The starting design was a 118-residue nanobody (VHH) that sat against several strands and adjoining loops of a bacterial VOC domain-containing protein, using all three CDRs and part of its framework. All structures and binding effects described here were predicted by computation, and none was measured.

Target sequence: MKNLVSIIEIPTSNFRRAVAFYQAILDIHIEETDMEGTPMGLFPSEGDVVSVVLIHGSEYVPTVDGARVYLNAGDDLDIVLNRVVPNGGKVVVPKTEISPDMGFFAMFLDTEGNKLGLYSRS

Starting design: EVQLVESGGGLVQPGGSLTLSCAASGFTGLPMALAWYRQAPGKKRELVAGISNSLKATYMDSVKGRFTISRDNAKNSVYLQMNSLRAEDTAVYYCAALALEGNLRLYWGQGTLVTVSS

Backbone model:
């Protein structure tokens, strides 16, 4: 078995606020749906890539702890990171080189209190 | 390849009724949910009603008590019974499926026009 991650769920306490935040910082459209009363926001994807979903419900609690998801920030993660604070998030780690061959990362808090990373090659 | 084919749209008078149908095909299993969305001219597309593969239905507030969603899992089909129709229900109605076919996404039909007019 290859590509062992299929779905990543990002919990939200305020679903509409979270949708607005991620649409703004990533410059994407998030498709909203509802599964048995559970709001879901589907990030754009294509092919056999991992699905990323904003989700709201009593069992989905935002946290700074646990697994770390690094979002693909395209060519330069500062384009995304610079939108974080104006849209209500917080920068935790600024753009930082991993190594000359591995590119860059940053860390931020979203509007819900989740801690996520950004990755770019330049 | 997945397909969603809507039928049953048309012209109807205020207070009238209409049944929309949608046949889903090409999915590897039952979609997790089937739904109806609508888009009126100049408006954003909105979720009208959804129904899971366990037959639990949800509705937008403005259609509760007037519209009923149902699905037949054996035929992989979804229906929208629309009663007490109003002019503001005029829209293109889209069938949609929430399914995992490589990734989790919504799949869309082509739409069927419902016009409520005297």
């Amino acid at each position: 078995m290859k590509n062992l991650v299929s779905i990543i769920e990002i919990p939200t306490s305020n679903f509409r606020r979270a949708v607005a935040f991620y649409q703004a910082i990533l410059d994407i459209h998030i498709e909203e749906t509802d599964m048995e009363g559970t709001p879901m926001g589907l990030f754009p994807s294509e092919g056999d890539v991992v699905s990323v979903v904003l989700i709201h419900g009593s069992e989905y609690v935002p946290t700074v702890d646990g697994a770390r998801v690094y979002l693909n920030a395209g060519d330069d993660l500062d384009i995304v990171l610079n939108r974080v604070v104006p849209n209500g998030g917080k920068v935790v780690v600024p753009k930082t080189e991993i190594s000359p061959d591995m590119g860059f990362f940053a860390m931020f808090l979203d509007t819900e209190g989740n801690k996520l990373g950004l990755y770019s090659r330049s | 390849e997945v397909q969603l084919v809507e039928s049953g749209g048309g012209l109807v008078q205020p207070g009238g009724s209409l049944t929309l149908s949608c046949a889903a095909s090409g999915f590897t299993g039952l979609p997790m949910a089937l739904a109806w969305y609508r888009q009126a001219p100049g408006k954003k597309r909105e979720l009208v009603a959804g129904i899971s593969n366990s037959l639990k239905a949800t509705y937008m507030d403005s259609v509760k008590g007037r519209f009923t969603i149902s699905r037949d899992n054996a035929k992989n089909s979804v229906y929208l019974q629309m009663n007490s129709l109003r002019a503001e229900d005029t829209a293109v109605y889209y069938c949609a499926a929430l399914a995992l076919e490589g990734n989790l996404r919504l799949y869309w039909g082509q739409g069927t026009l419902v016009t409520v007019s005297s």

Residues are numbered sequentially along each chain, not by an antibody scheme. In the binder's CDR2, S52, S54, K56 and T58 surrounded target E36, while M32 of CDR1 lay against target M35. Framework residues Y37, L47 and W108 covered the target strand from E31 to D34. In CDR3, L98 and L106 met target T33, with L106 also reaching target E31 and L42. Binder N103 hydrogen-bonded to target S45, and the backbone of binder L104 to target S51. Each variant was compared with the baseline, the best design up to that point, and all substitutions were in the binder.

S52T, in CDR2, ranked lower than the starting design. The serine had rested against target E36 and hydrogen-bonded to it, whereas the variant could not be placed reliably. Threonine keeps the hydroxyl, so its extra methyl group may have crowded the site or misdirected that bond.

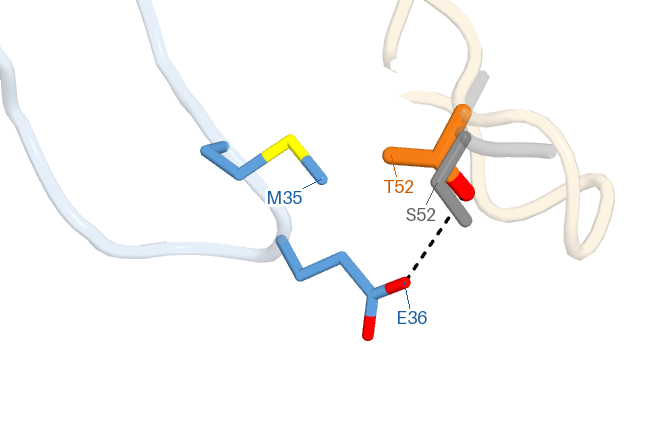
Binder S52T beside target M35 and E36, with the old side chain in gray, the new one in orange and target residues in blue. Here and below, any dashes link polar atoms that lie close in one sampled model; only those that persist from model to model count as bonds in the text.

The CDR3 substitution N103E was predicted to destabilize the complex. Asparagine had hydrogen-bonded to target S45, and no dependable pose emerged with glutamate. A longer, negatively charged side chain plausibly suited this target loop poorly, since the loop already carries E46 and D48.

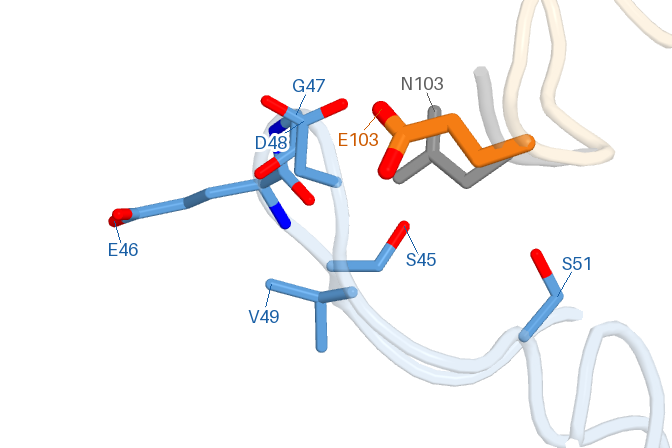
N103E with target S45 to V49 and S51.

Combining S52Y with L104I, in CDR3, had a negative predicted effect. The pose became uncertain, so neither the serine's bond to target E36 nor the backbone bond to target S51 could be followed. The bulk of tyrosine or the branching of isoleucine could have been responsible.

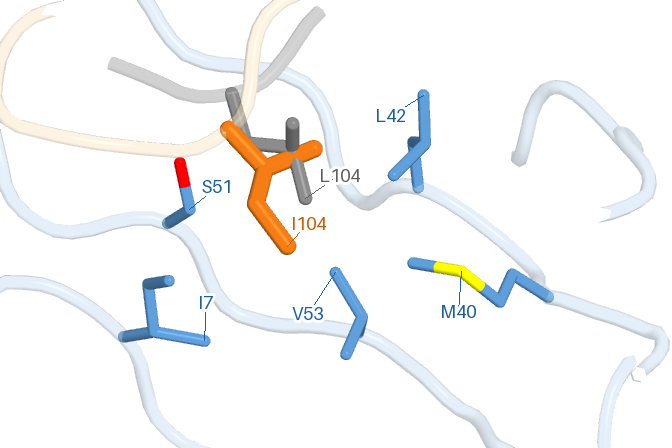
L104I with target I7, M40, L42, S51 and V53.

S54R, in CDR2, ranked higher and became the baseline. The serine's hydrogen bond to target E36 gave way to a salt bridge, and binder L104 gained contact with target L42. Arginine carries a positive charge on a long, flexible arm, which probably complemented the glutamate better than a neutral hydroxyl had.

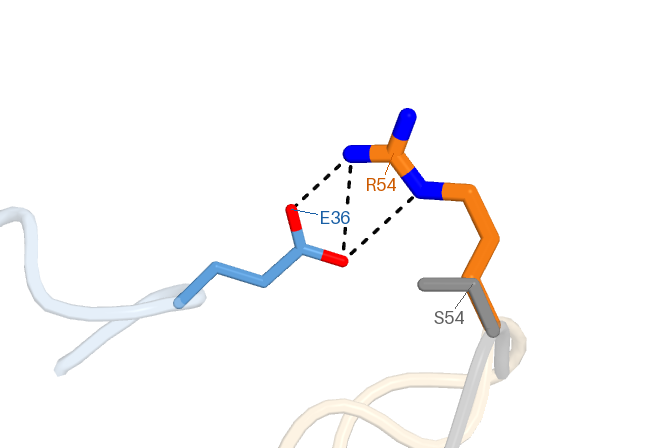
S54R beside target E36.

L100Y, in CDR3, was predicted to stabilize the complex and was carried forward with S54R. Leucine had made no consistent contact with the target, but tyrosine lay against target I7. The longer aromatic side chain appeared to extend the interface onto a hydrophobic strand residue.

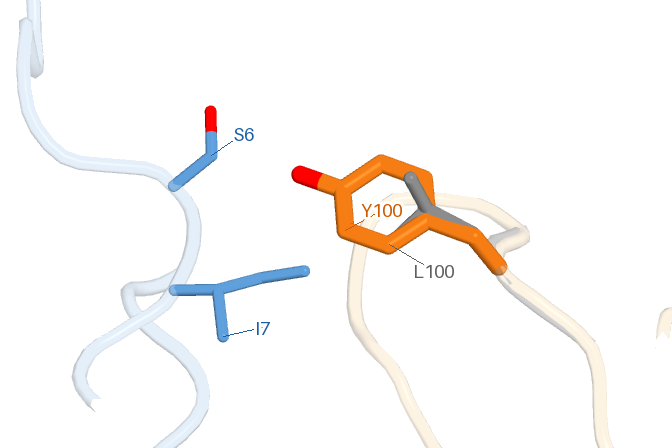
L100Y with target S6 and I7.

L106F, also in CDR3, ranked far lower. In the baseline the leucine touched target T33, and phenylalanine spread across E31, T33 and L42. Binder R45 gained a salt bridge to target E31 and binder T58 met target D34, but binder S52 and L98 lost their packing against target M35 and T33, respectively. The ring may have shifted how the binder sat, although these contacts did not explain so large a drop.

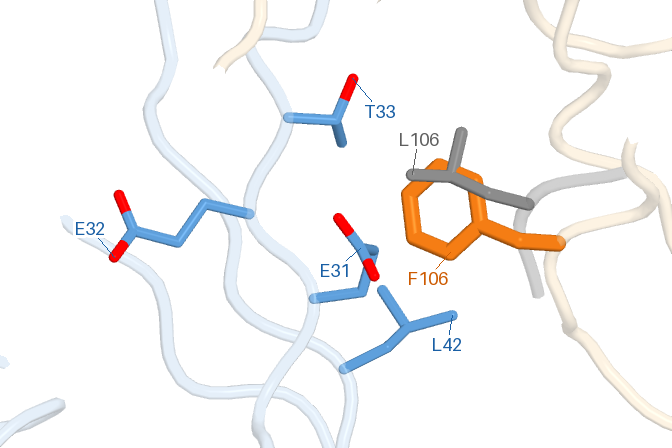
L106F with target E31, E32, T33 and L42.

For K56Y in CDR2 together with L104K, the predicted effect was strongly negative. Binder K56 had lain along target E36 and binder L104 against target L42, and the variant had no reliable placement. The pair removed a positive charge beside an acid and introduced one at a hydrophobic patch, either of which might have been costly.

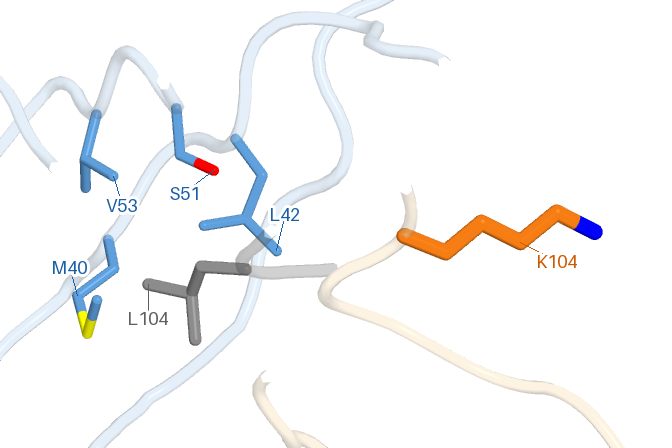
L104K, with the variant laid onto the earlier design's pose, near target M40, L42, S51 and V53.

L104F alone ranked lower. Phenylalanine kept the backbone bond to target S51 and widened the side-chain contact from target L42 to include M40 and V53, but binder Y100 lost its contact with target I7. The two aromatic rings may have competed for neighboring space, so that broader packing at one position came at the other's expense.

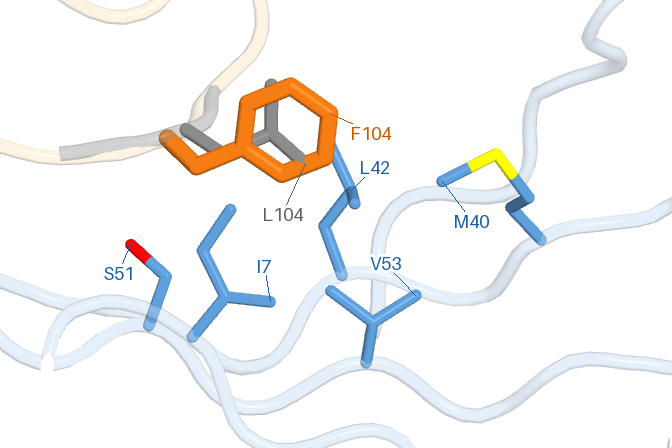
L104F among target I7, M40, L42, S51 and V53.

N103Y was predicted to destabilize the complex. In the baseline, asparagine hydrogen-bonded to target S45 and the backbone of target G47, whereas tyrosine only grazed that loop. A new bond from binder R105 to the backbone of target S45 evidently did not compensate. Together with N103E, this suggested that the loop was better matched by a short, neutral amide.

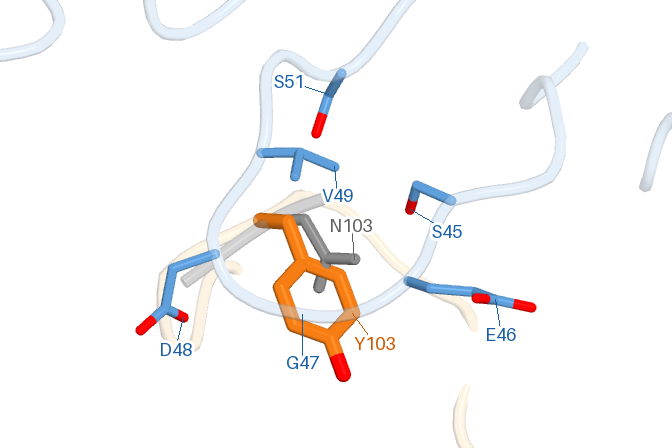
N103Y with target S45 to V49 and S51.

The variant carrying S52M and L106Y ranked far below the baseline. The original residues had contacted target M35 and E36, and target T33, respectively, and no trustworthy pose remained once they were replaced. Methionine lacks the serine's hydroxyl, and tyrosine resembles the phenylalanine already tried at 106, but their contributions could not be separated.

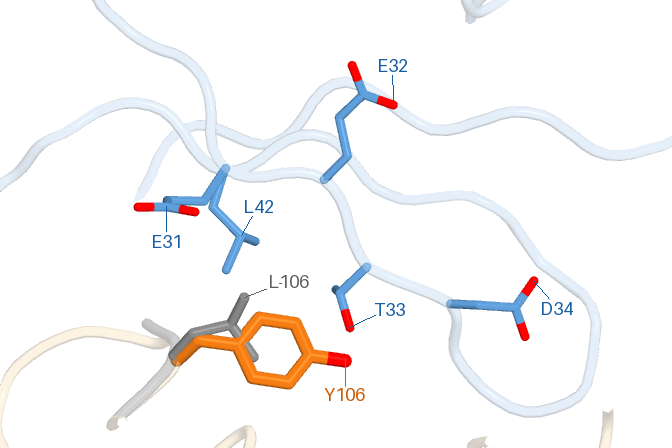
L106Y, with the variant laid onto the earlier design's pose, near target E31 to D34 and L42.

E101L, in CDR3, left the ranking essentially unchanged, and the baseline stayed as it was. Glutamate and leucine each only brushed target D48. The position seemed too peripheral for the loss of its charge to matter much.

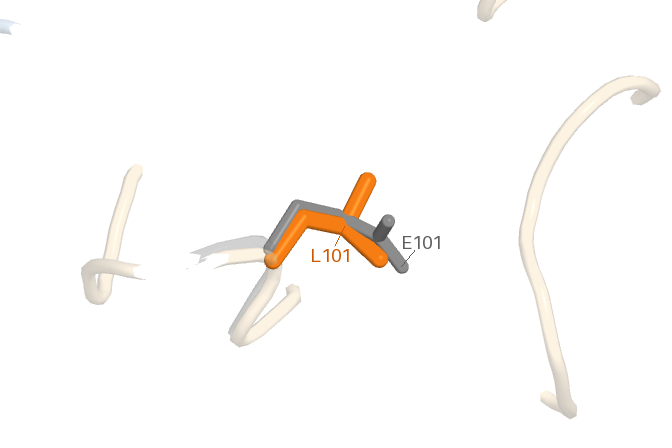
E101L, with no target residue close enough to be drawn.

S52N had a large negative predicted effect. Serine had touched target M35 and bonded to E36, while asparagine held no lasting contact. Binder A33 and A35 picked up contacts with target M35, and A33 also with E36. However, binder M32 lost target M35, binder K56 lost target E36, and binder Y37 lost its bond to the backbone of target E32. Even a modestly larger polar residue thus appeared to disturb the surrounding interface.

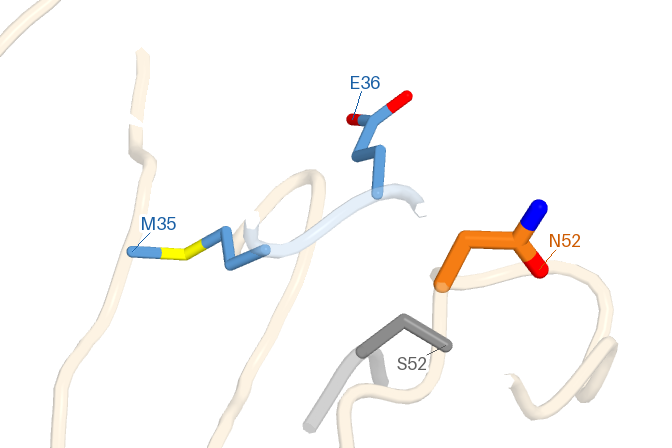
S52N beside target M35 and E36.

The adjacent CDR3 substitutions L104W and R105M were predicted to destabilize the complex greatly. Leucine had engaged target L42 and S51, while arginine had only skimmed L42, and the variant's position on the target was unresolved. An oversized tryptophan would be consistent with the L104F result, but losing the arginine could also have mattered.

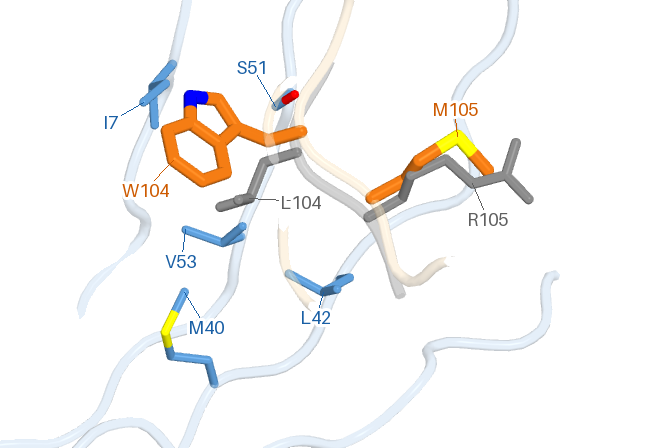
L104W and R105M with target I7, M40, L42, S51 and V53.

S52D ranked far lower. With the serine's hydrogen bond donor for target E36 removed, no convincing pose was found. Aspartate would bring a negative charge close to that glutamate, probably adding repulsion to the problem of fit suggested by threonine and asparagine.

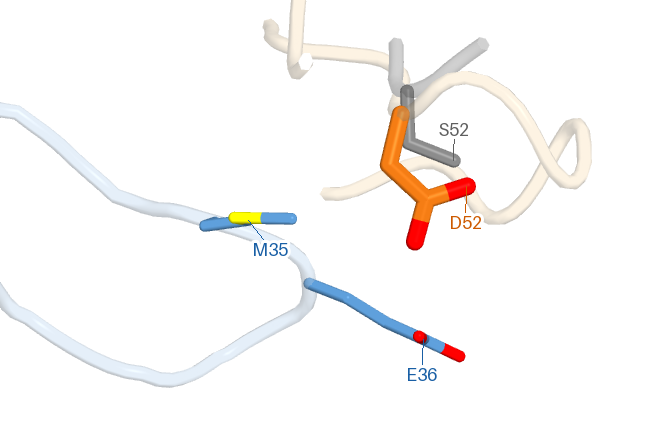
S52D beside target M35 and E36.

Pairing G102Y with L104F in CDR3 gave a strongly negative predicted effect. Phenylalanine again covered target M40, L42 and V53 and kept the backbone bond to S51. Glycine had lain at the fringe of target G47, D48 and V49, and tyrosine made only glancing contact with V49. Because L104F alone had cost less against the same baseline, G102Y probably added to the penalty, perhaps by restricting a loop that relied on glycine's flexibility.

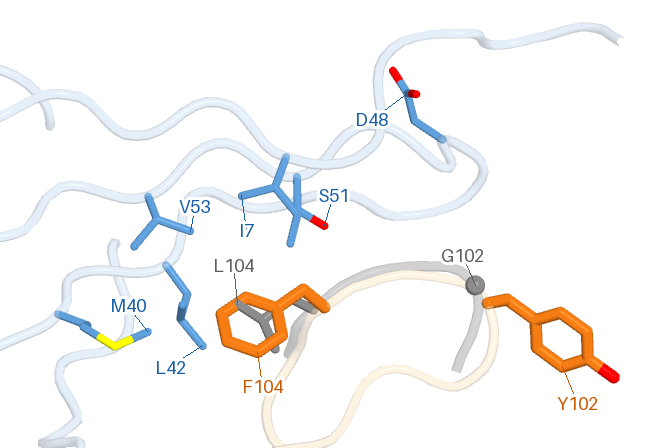
L104F and G102Y with target I7, M40, L42, D48, S51 and V53.

A33L in CDR1, combined with E101L, ranked higher, and both substitutions entered the baseline. Alanine had scarcely reached target M35, whereas leucine packed against it. Binder L101 remained at the edge of target D48, and binder L98 lost its packing against target T33. Since E101L alone had been neutral, the gain most likely came from the larger hydrophobic side chain meeting the methionine, although A33L was not tested by itself.

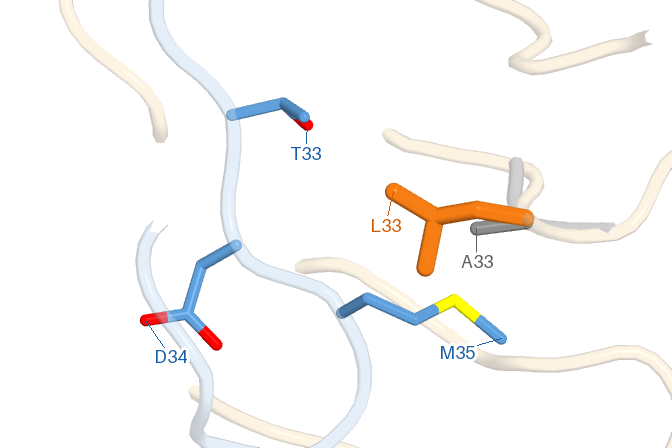
A33L with target T33, D34 and M35.

L98I with L106D, both in CDR3, was predicted to destabilize the complex severely. The binder adopted a different pose, in which position 98, formerly just within reach of target T33 and L42, met target V93 instead. Binder L106 had rested on target T33 and L42, but aspartate found no steady partner. Placing a charge at that largely nonpolar contact was a plausible cause, though the variant did not isolate it.

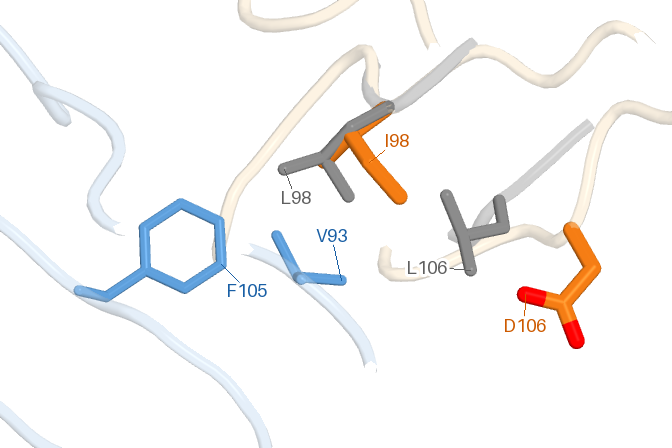
L106D and L98I, with the old binder laid onto the new pose, near target V93 and F105.

S52I together with L104F ranked far lower. The baseline contacts of these positions with target E36, L42 and S51 could not be traced, because the pose was unreliable. L104F had already been unfavorable alone, and isoleucine at 52 offered branching without a hydroxyl, so both may have contributed.

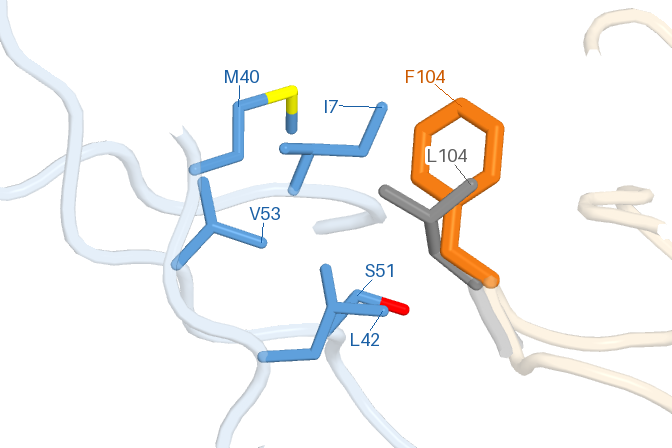
L104F near target I7, M40, L42, S51 and V53.

The predicted effect of S52R was strongly negative. The serine's close contact and hydrogen bond with target E36 gave way to no well-defined complex. Arginine had paired favorably with the same glutamate from position 54, which suggested that position 52 lacked the room for it, however suitable the charge.

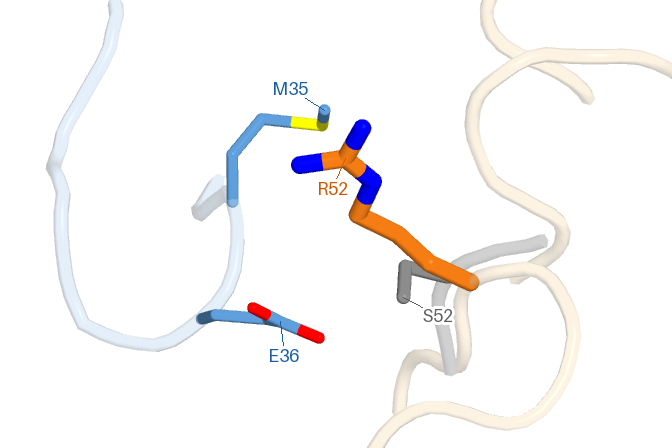
S52R beside target M35 and E36.

The best design overall carried A33L, S54R, L100Y and E101L. It ranked far higher than the starting design, and its interface was predicted with moderate confidence.

Final design: EVQLVESGGGLVQPGGSLTLSCAASGFTGLPMLLAWYRQAPGKKRELVAGISNRLKATYMDSVKGRFTISRDNAKNSVYLQMNSLRAEDTAVYYCAALAYLGNLRLYWGQGTLVTVSS

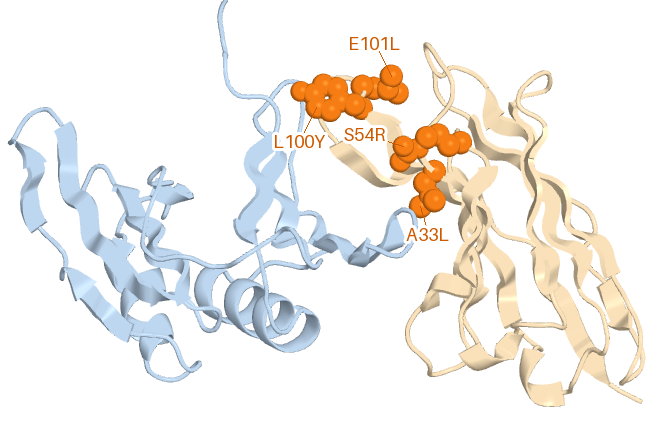
The whole final complex, with the target in pale blue, the binder in pale orange and the side chains that differ from the start as orange spheres.

Taken together, the predictions favored a binder that surrounded target E36 with a small hydrogen bond donor, serine, at 52 and a long cation, arginine, at 54, supported by K56 and T58. They favored hydrophobic side chains long enough to reach nearby nonpolar residues, namely tyrosine at 100 for target I7 and, probably, leucine at 33 for target M35. In CDR3 they preferred asparagine at 103 for the target loop at S45 and G47, and leucines at 104 and 106 over target L42 and T33, with the backbone of 104 bonded to target S51. Framework Y37 and L47 held the target strand from E32 to D34 but were never varied, and binder position 101 accepted either glutamate or leucine.

The predictions disfavored every replacement tried at binder position 52, glutamate or tyrosine at 103, and aromatic rings at 104 or 106, even where those rings touched more of the target. Charged residues at 104 or 106 and a bulky residue at 102 also looked best avoided, although that evidence came only from paired substitutions.